# Fitting a minibinder to a Luteibacter nuclear transport factor 2 family protein

How can one small protein cover an oily patch and also satisfy the polar groups around it? This site on a nuclear transport factor 2 family protein from Luteibacter sets helical leucines and strand-borne aromatic rings beside arginines, acids and exposed backbone. All structures and binding effects here are inferred by computation, not observed.

Target sequence: MKLRNVFLSAAVFLGFAGMAHAATAEADALKTVNDFLQDITRRDKAAMLASAVPHMEILSARKSAEGGLRRLTIEQLVDLIAAQPPGKMVQTLHNPIVHVDNDLAVVWSPYTWTLDGHFSHCASESFNLLKLNGKWVMVSVVDTARDDEKTCSG

Starting minibinder, 66 residues: DDDDDDDEEEFEAIFRFYRLLAPFLDEDELEFDFSDLEYIKENGNPEELRKYLQELFQRNIFGASQ

The binder meets the site with helix 1, helix 3 and a C-terminal loop. Each mutant is built on the incumbent, the best design so far, and compared with it.

## 1. p.Phe57Tyr

Binder Phe57, in helix 3, packs against target Leu77, Leu80 and Gln84. Incorporating p.Phe57Tyr is predicted to reduce affinity, so the starting design stays. The mutant has no reliable pose, but a hydroxyl may be costly to bury beside leucines.

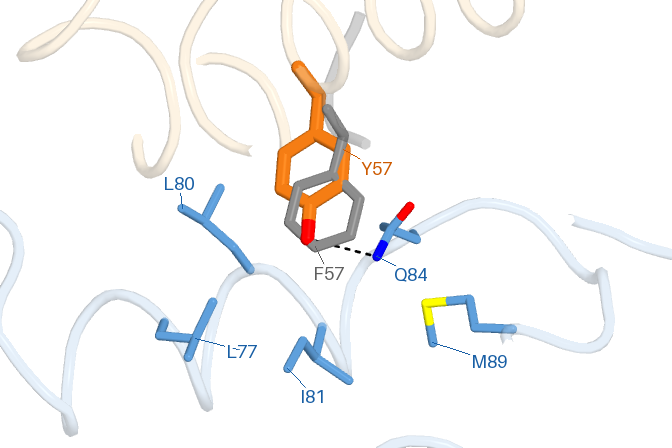
p.Phe57Tyr near target Leu77, Leu80 and Gln84, with the old side chain gray, the new one orange and target residues blue. In every panel, a dashed line is a polar contact in that particular model; some don't hold up in repeat predictions, and the text doesn't count them.

## 2. p.Leu20Trp

Binder Leu20, in helix 1, rests on target Asp79 and Leu80. With p.Leu20Trp, the binder is a far weaker predicted hit than the incumbent, and the edit is dropped. No dependable complex emerges; the indole is plausibly too bulky to lie against the target helix.

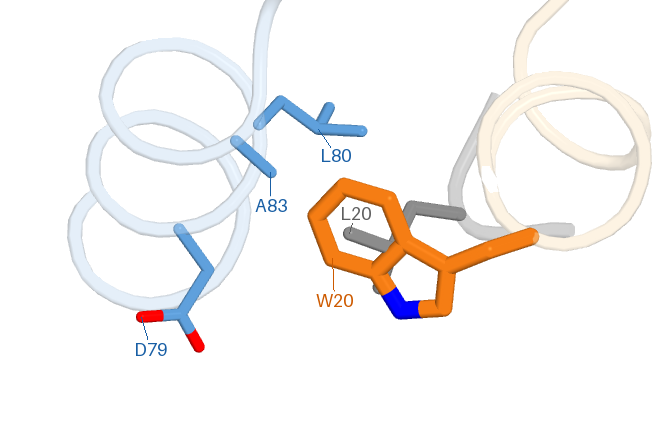
p.Leu20Trp with target Asp79, Leu80 and Ala83.

## 3. p.Ile61Tyr

Binder Ile61, in helix 3, touches target Leu72 and Leu80 and hydrogen-bonds through its backbone to target Arg70. The computed outcome for p.Ile61Tyr is a loss against the incumbent. Tyrosine keeps the bond and Leu72 but trades Leu80 for target Leu77, while binder Phe24 trades target Arg70 for Gln76. A compact aliphatic group probably fits better between these leucines.

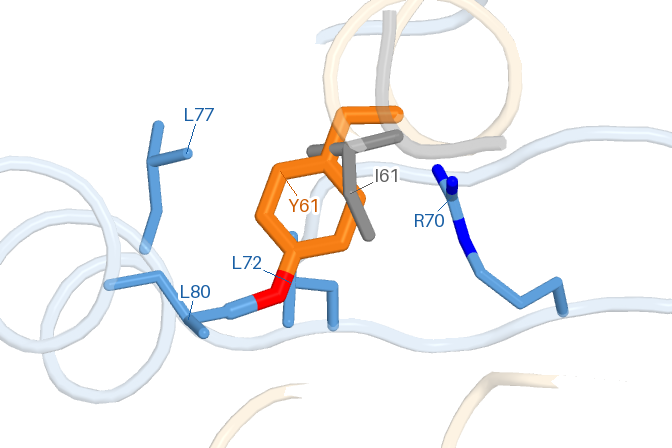
p.Ile61Tyr among target Arg70, Leu72, Leu77 and Leu80.

## 4. p.Phe24Gln

Binder Phe24, in helix 1, lies against target Arg70 and Leu72. Under p.Phe24Gln, predicted affinity moves downward, and the incumbent stands. The mutant cannot be placed with confidence. A flexible amide is probably a poor substitute for a flat ring, which can cover both leucine and arginine.

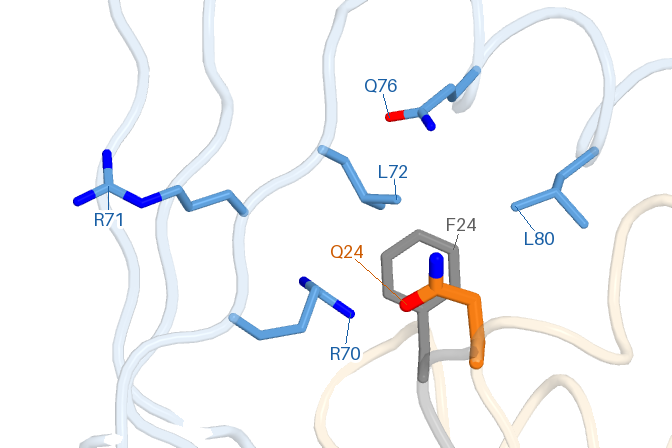
p.Phe24Gln beside target Arg70, Leu72 and Gln76.

## 5. p.Phe17Gly

Binder Phe17, in helix 1, spans target Leu80, Ala83, Gln84 and Pro85. On a computed first look, p.Phe17Gly seems to hurt binding and is discarded. Its pose is uncertain, but glycine offers no side chain for packing and may also loosen the helix.

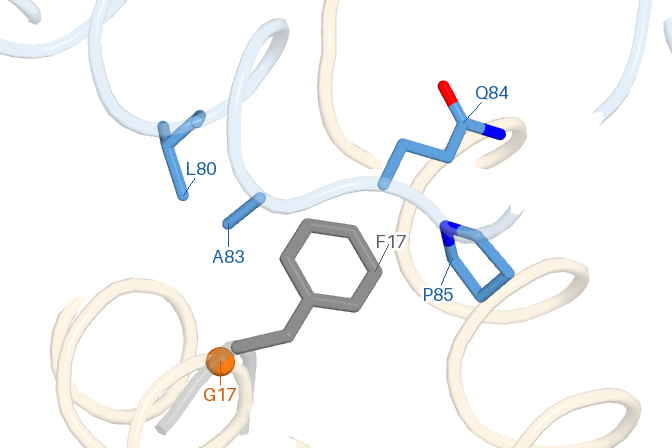
p.Phe17Gly opposite target Leu80, Ala83, Gln84 and Pro85.

## 6. p.Gln58Glu

Binder Gln58, in helix 3, packs on target Trp113 and hydrogen-bonds to target Ser120 and, through its backbone, His121. In the model, p.Gln58Glu strengthens binding, and this mutant becomes the incumbent.

Glutamate retains only the Ser120 bond, while binder Arg59 gains a backbone bond to target Arg62. A carboxylate may accept the serine's hydrogen bond more strongly than an amide of the same reach.

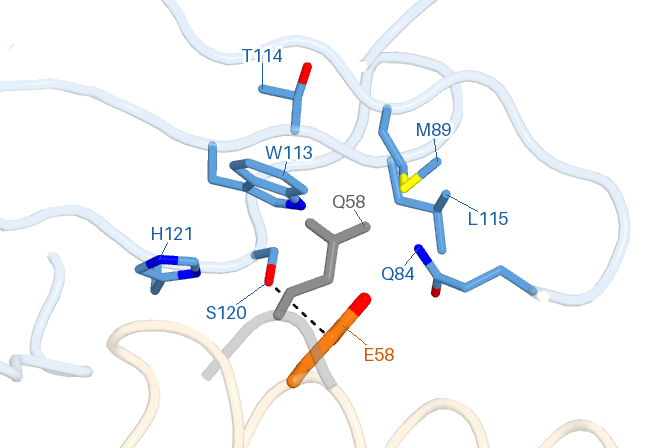
p.Gln58Glu with target Trp113, Ser120 and His121.

## 7. p.Phe62Leu

In the incumbent, binder Phe62 of the C-terminal loop touches target Leu77, Ile81, Trp113 and His121, with a backbone bond to target Arg62. Incorporating p.Phe62Leu is expected to boost affinity, so it joins Glu58 in the incumbent.

Leucine keeps that bond and both ring contacts but gives up Leu77 and Ile81. Binder Ser65 gains a bond to the backbone of target Arg146, and binder Arg59 loses its bond to target Arg62. The smaller side chain may let the loop settle more comfortably.

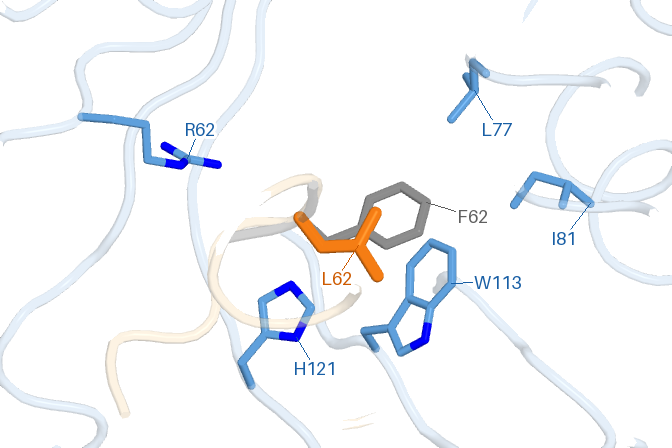
p.Phe62Leu among target Arg62, Leu77, Ile81, Trp113 and His121.

## 8. p.Glu58Leu

Binder Glu58 hydrogen-bonds to target Ser120. The binder with p.Glu58Leu is a much weaker predicted hit than the incumbent, which keeps glutamate. The pose shifts: binder Leu58 and Phe57 meet target Met89, while binder Leu62 loses target Arg62 and His121. Leucine cannot bond to serine, suggesting that this polar link helps position the binder.

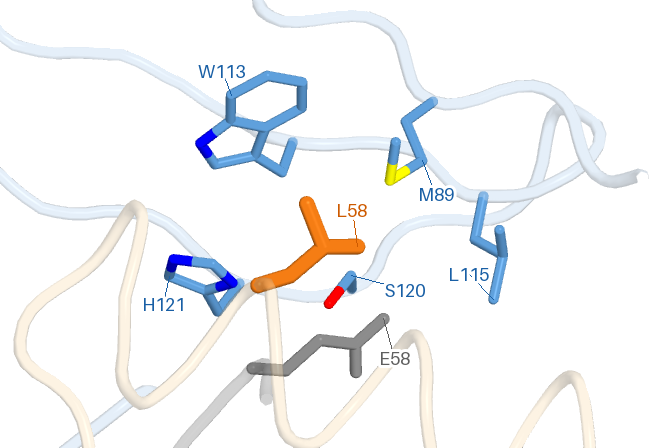
p.Glu58Leu near target Met89, Ser120 and His121.

## 9. p.Leu62Ile

Binder Leu62 packs on target Trp113 and His121, its backbone bonded to target Arg62. Relative to the incumbent, the modelled result of p.Leu62Ile is a loss, so leucine stays.

Isoleucine touches both rings, but its backbone bond switches to His121. Binder Gly63 and Ser65 lose their bonds to target His121 and Arg146, respectively. Branching next to the backbone probably reshapes the loop.

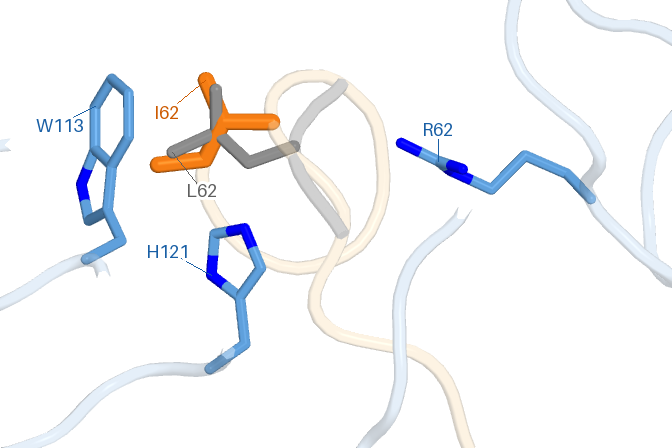
p.Leu62Ile with target Arg62, Trp113 and His121.

## 10. p.Phe17Tyr/p.Arg59Met/p.Leu62Phe

Binder Phe17 covers target Leu80 and Ala83 through Pro85, binder Arg59 in helix 3 grazes target Arg62, and binder Leu62 meets target Trp113 and His121. Under these three edits, computed affinity falls, and none is kept.

Tyr17 adds a hydrogen bond to target Gln84, and Met59 bonds through its backbone to target Arg62. Phe62 regains target Leu77 and Ile81 but lacks leucine's backbone bond. The reversion is a plausible culprit given mutant 7, though it is not isolated here.

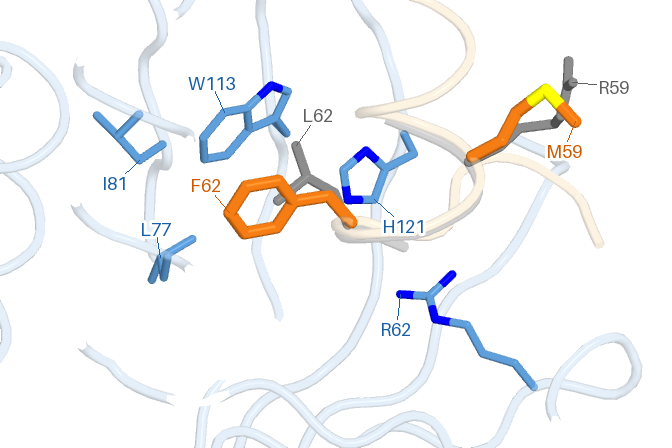
p.Leu62Phe and p.Arg59Met with target Arg62, Leu77, Ile81, Trp113 and His121.

## 11. p.Phe17Tyr/p.Asn60Leu/p.Ser65Lys

Binder Phe17 sits on the patch around target Ala83. Binder Asn60, in helix 3, has a backbone bond to target Arg70, and binder Ser65 bonds to the backbone of target Arg146. At a glance, the combination seems to hurt predicted binding, leaving the incumbent in place.

Tyr17 bonds to target Gln84 but leaves Leu80, Leu60 preserves the backbone bond, and Lys65 only brushes target Arg146 and Glu149. Binder Gln54, Leu62 and Gly63 each lose a hydrogen bond. The polar network may be disturbed, but no single edit can be blamed.

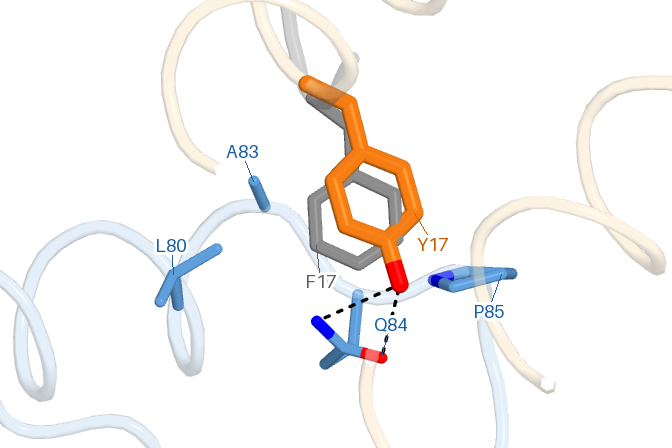
p.Phe17Tyr against target Leu80, Ala83, Gln84 and Pro85.

## 12. p.Gly63Arg

Binder Gly63, in the C-terminal loop, makes a backbone bond to target His121. p.Gly63Arg greatly weakens predicted binding and is set aside.

Arginine packs on target His121 and Asp147, and its backbone bonds to target Arg62. However, binder Glu58, Ala64 and Ser65 lose their links to target Ser120, His121 and Arg146, respectively. The loop probably needs glycine's small size or backbone freedom.

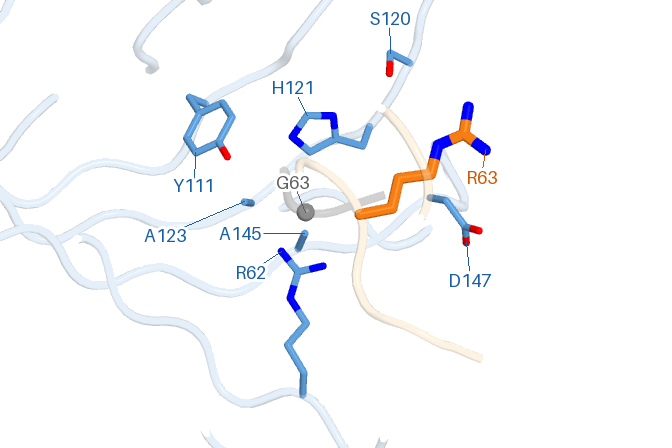
p.Gly63Arg among target Arg62, Ser120, His121 and Asp147.

## 13. p.Leu20Ala/p.Glu58Asp/p.Leu62His

Binder Leu20 touches target Asp79 and Leu80, binder Glu58 bonds to target Ser120, and binder Leu62 packs on target Trp113 and His121. Incorporating the three edits is predicted to reduce affinity sharply, so the incumbent remains.

No trustworthy pose results. Alanine removes packing surface, aspartate shortens the acid's reach and histidine adds polarity; any of these could contribute.

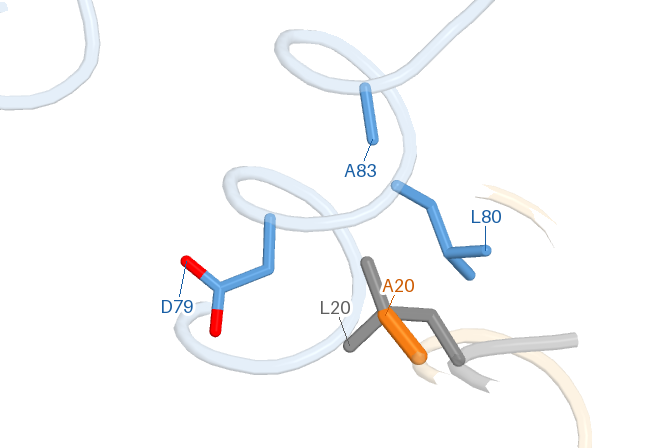
p.Leu20Ala, with the mutant laid onto the earlier design's pose, beside target Asp79, Leu80 and Ala83.

## 14. p.Ser65Pro

Binder Ser65, near the chain's end, hydrogen-bonds to the backbone of target Arg146. With p.Ser65Pro, the binder is a stronger predicted hit than the incumbent and replaces it, carrying Glu58 and Leu62 along.

Proline gives up that bond and packs on target Glu149. Binder Gly63 now bonds backbone to backbone with target Arg146, and binder Phe24 adds target Gln76. Proline's ring may hold the tail in a favorable shape.

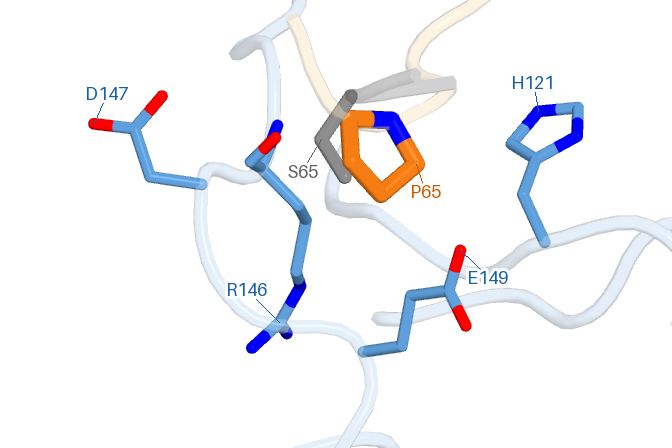
p.Ser65Pro near target Arg146, Asp147 and Glu149.

## 15. p.Ala64Thr

Binder Ala64, in the same loop, rests on target His121. The computed outcome for p.Ala64Thr is a heavy loss against the incumbent, so alanine stays. Threonine only skims target Arg62, His121 and Ala145, and binder Glu58 loses its bond to target Ser120. A branched, polar group may not fit where a methyl does.

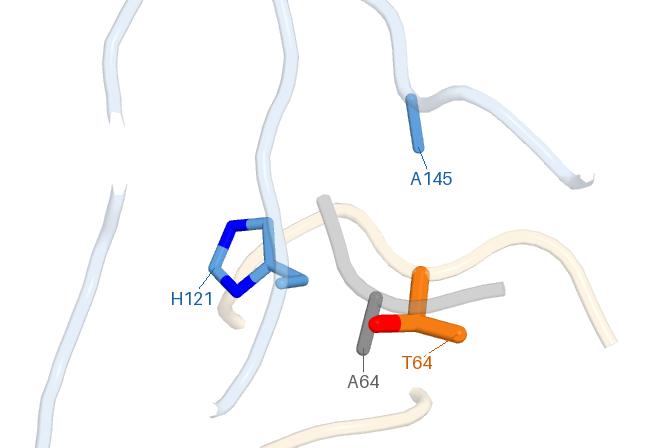
p.Ala64Thr with target His121 and Ala145.

## 16. p.Phe24Leu

Binder Phe24 now covers target Arg70, Leu72 and Gln76. Under p.Phe24Leu, modelled affinity drops steeply, and the edit is rejected.

Leucine keeps Leu72 and reaches target Leu80 but loses Arg70 and Gln76, despite a new bond between binder Asp26 and target Ser64. Together with the glutamine mutant, this suggests that the broad aromatic face matters beyond hydrophobicity alone.

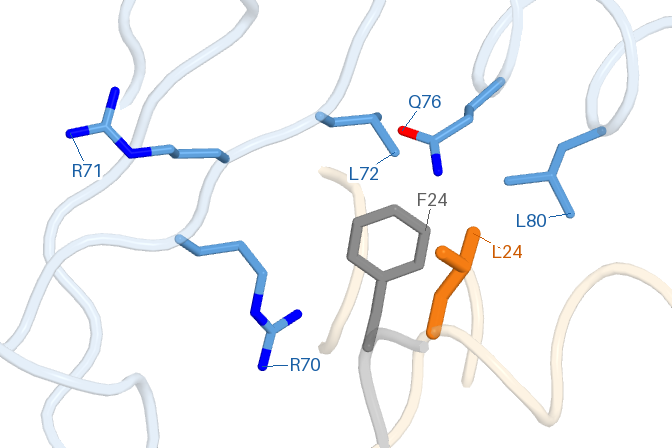
p.Phe24Leu among target Arg70, Leu72, Gln76 and Leu80.

## 17. p.Leu20Thr

Binder Leu20 still leans on target Asp79 and Leu80. A quick reading of the prediction is that p.Leu20Thr hurts binding badly, so leucine stays.

Threonine touches the same pair, but binder Phe17 loses target Leu80. A shorter, polar side chain probably covers the patch less well and suits a helix less. Since tryptophan also fares badly, the position appears to want a medium-sized hydrophobe.

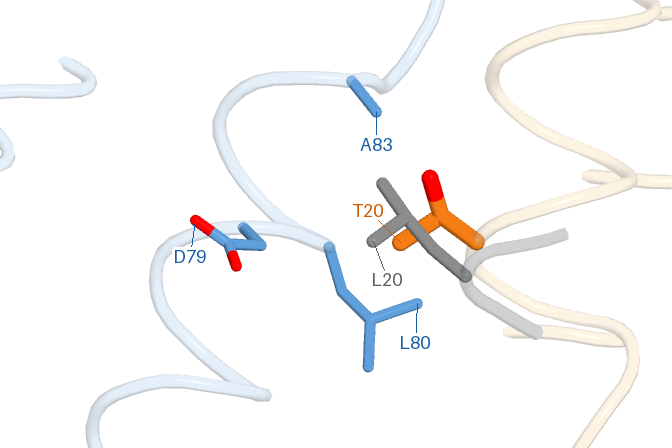
p.Leu20Thr beside target Asp79, Leu80 and Ala83.

## 18. p.Phe17Arg/p.Leu20Ile/p.Phe57Gln

Binder Phe17, Leu20 and Phe57 converge on target Leu80, with both rings also touching target Gln84. Together, these edits severely weaken predicted binding, and the incumbent holds. The model offers no convincing pose. Replacing two rings with charged or polar groups probably spoils the hydrophobic cluster, though each edit's share is unknown.

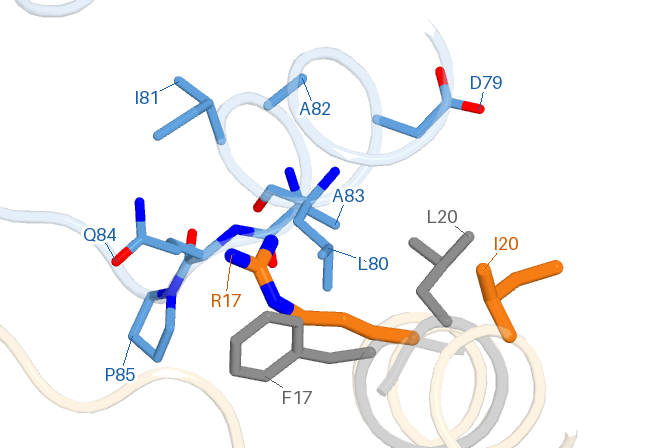
p.Phe17Arg and p.Leu20Ile, with the mutant laid onto the earlier design's pose, near target Asp79, Leu80, Ala83 and Gln84.

## 19. p.Phe17Leu/p.Phe32Tyr/p.Arg50Met

Binder Phe17 touches target Leu80, Ala83, Gln84 and Pro85. Binder Phe32, in a loop, has no persistent target contact, and binder Arg50, in helix 3, packs on target Pro85. Incorporating all three edits is predicted to boost affinity, and they enter the incumbent.

Leu17 touches only Ala83, Tyr32 still lacks a steady contact, and Met50 keeps Pro85. Binder Gln54 trades its bond to target Gln84 for packing on Pro85, and binder Gly63 loses its bond to target Arg146. These contacts do not explain the gain, and no edit can be credited alone.

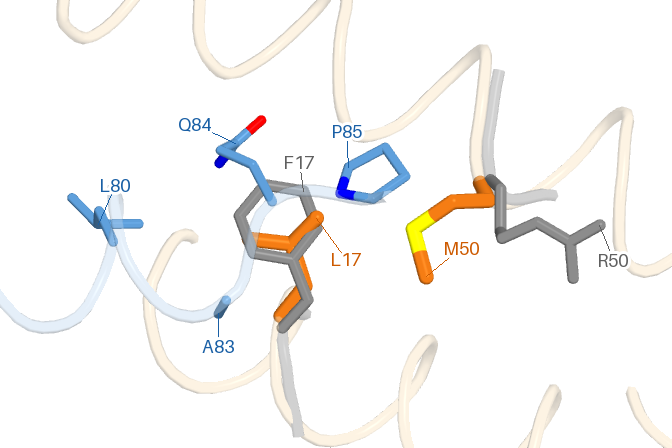
p.Phe17Leu and p.Arg50Met with target Leu80, Ala83, Gln84 and Pro85.

## What this target wants

The best design is mutant 19, carrying p.Phe17Leu/p.Phe32Tyr/p.Arg50Met/p.Gln58Glu/p.Phe62Leu/p.Ser65Pro. It is predicted to bind far better than the start, with a confidently modelled interface.

Final sequence: DDDDDDDEEEFEAIFRLYRLLAPFLDEDELEYDFSDLEYIKENGNPEELMKYLQELFERNILGAPQ

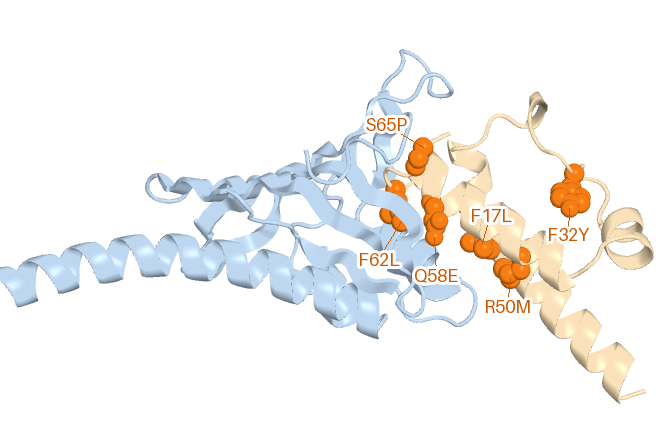
The final complex, with the target pale blue, the binder pale orange and side chains that differ from the start as orange spheres.

The predictions favor a hydrophobic cluster around target Leu80, formed by binder Leu20, Leu21, Phe57 and Ile61, flanked by aromatic binder Phe24 over target Arg70, Leu72 and Gln76. Binder Leu17 and Met50 suit the edge at target Ala83 and Pro85, although their support comes only from a combined mutant.

They also favor glutamate at binder position 58, facing target Ser120, and leucine at binder position 62, against target Trp113 and His121. The binder's tail does best with small Gly63 and Ala64 followed by rigid Pro65, while backbone bonds secure positions 60 to 62 to target Arg62 and Arg70.

The predictions discourage extra bulk or polarity in the cluster, removing the ring at binder position 24, a hydrophobe at 58, branching next to the backbone at 62 or 64, and a large side chain at 63. At this site, fit appears to matter more than the number of residues a side chain touches.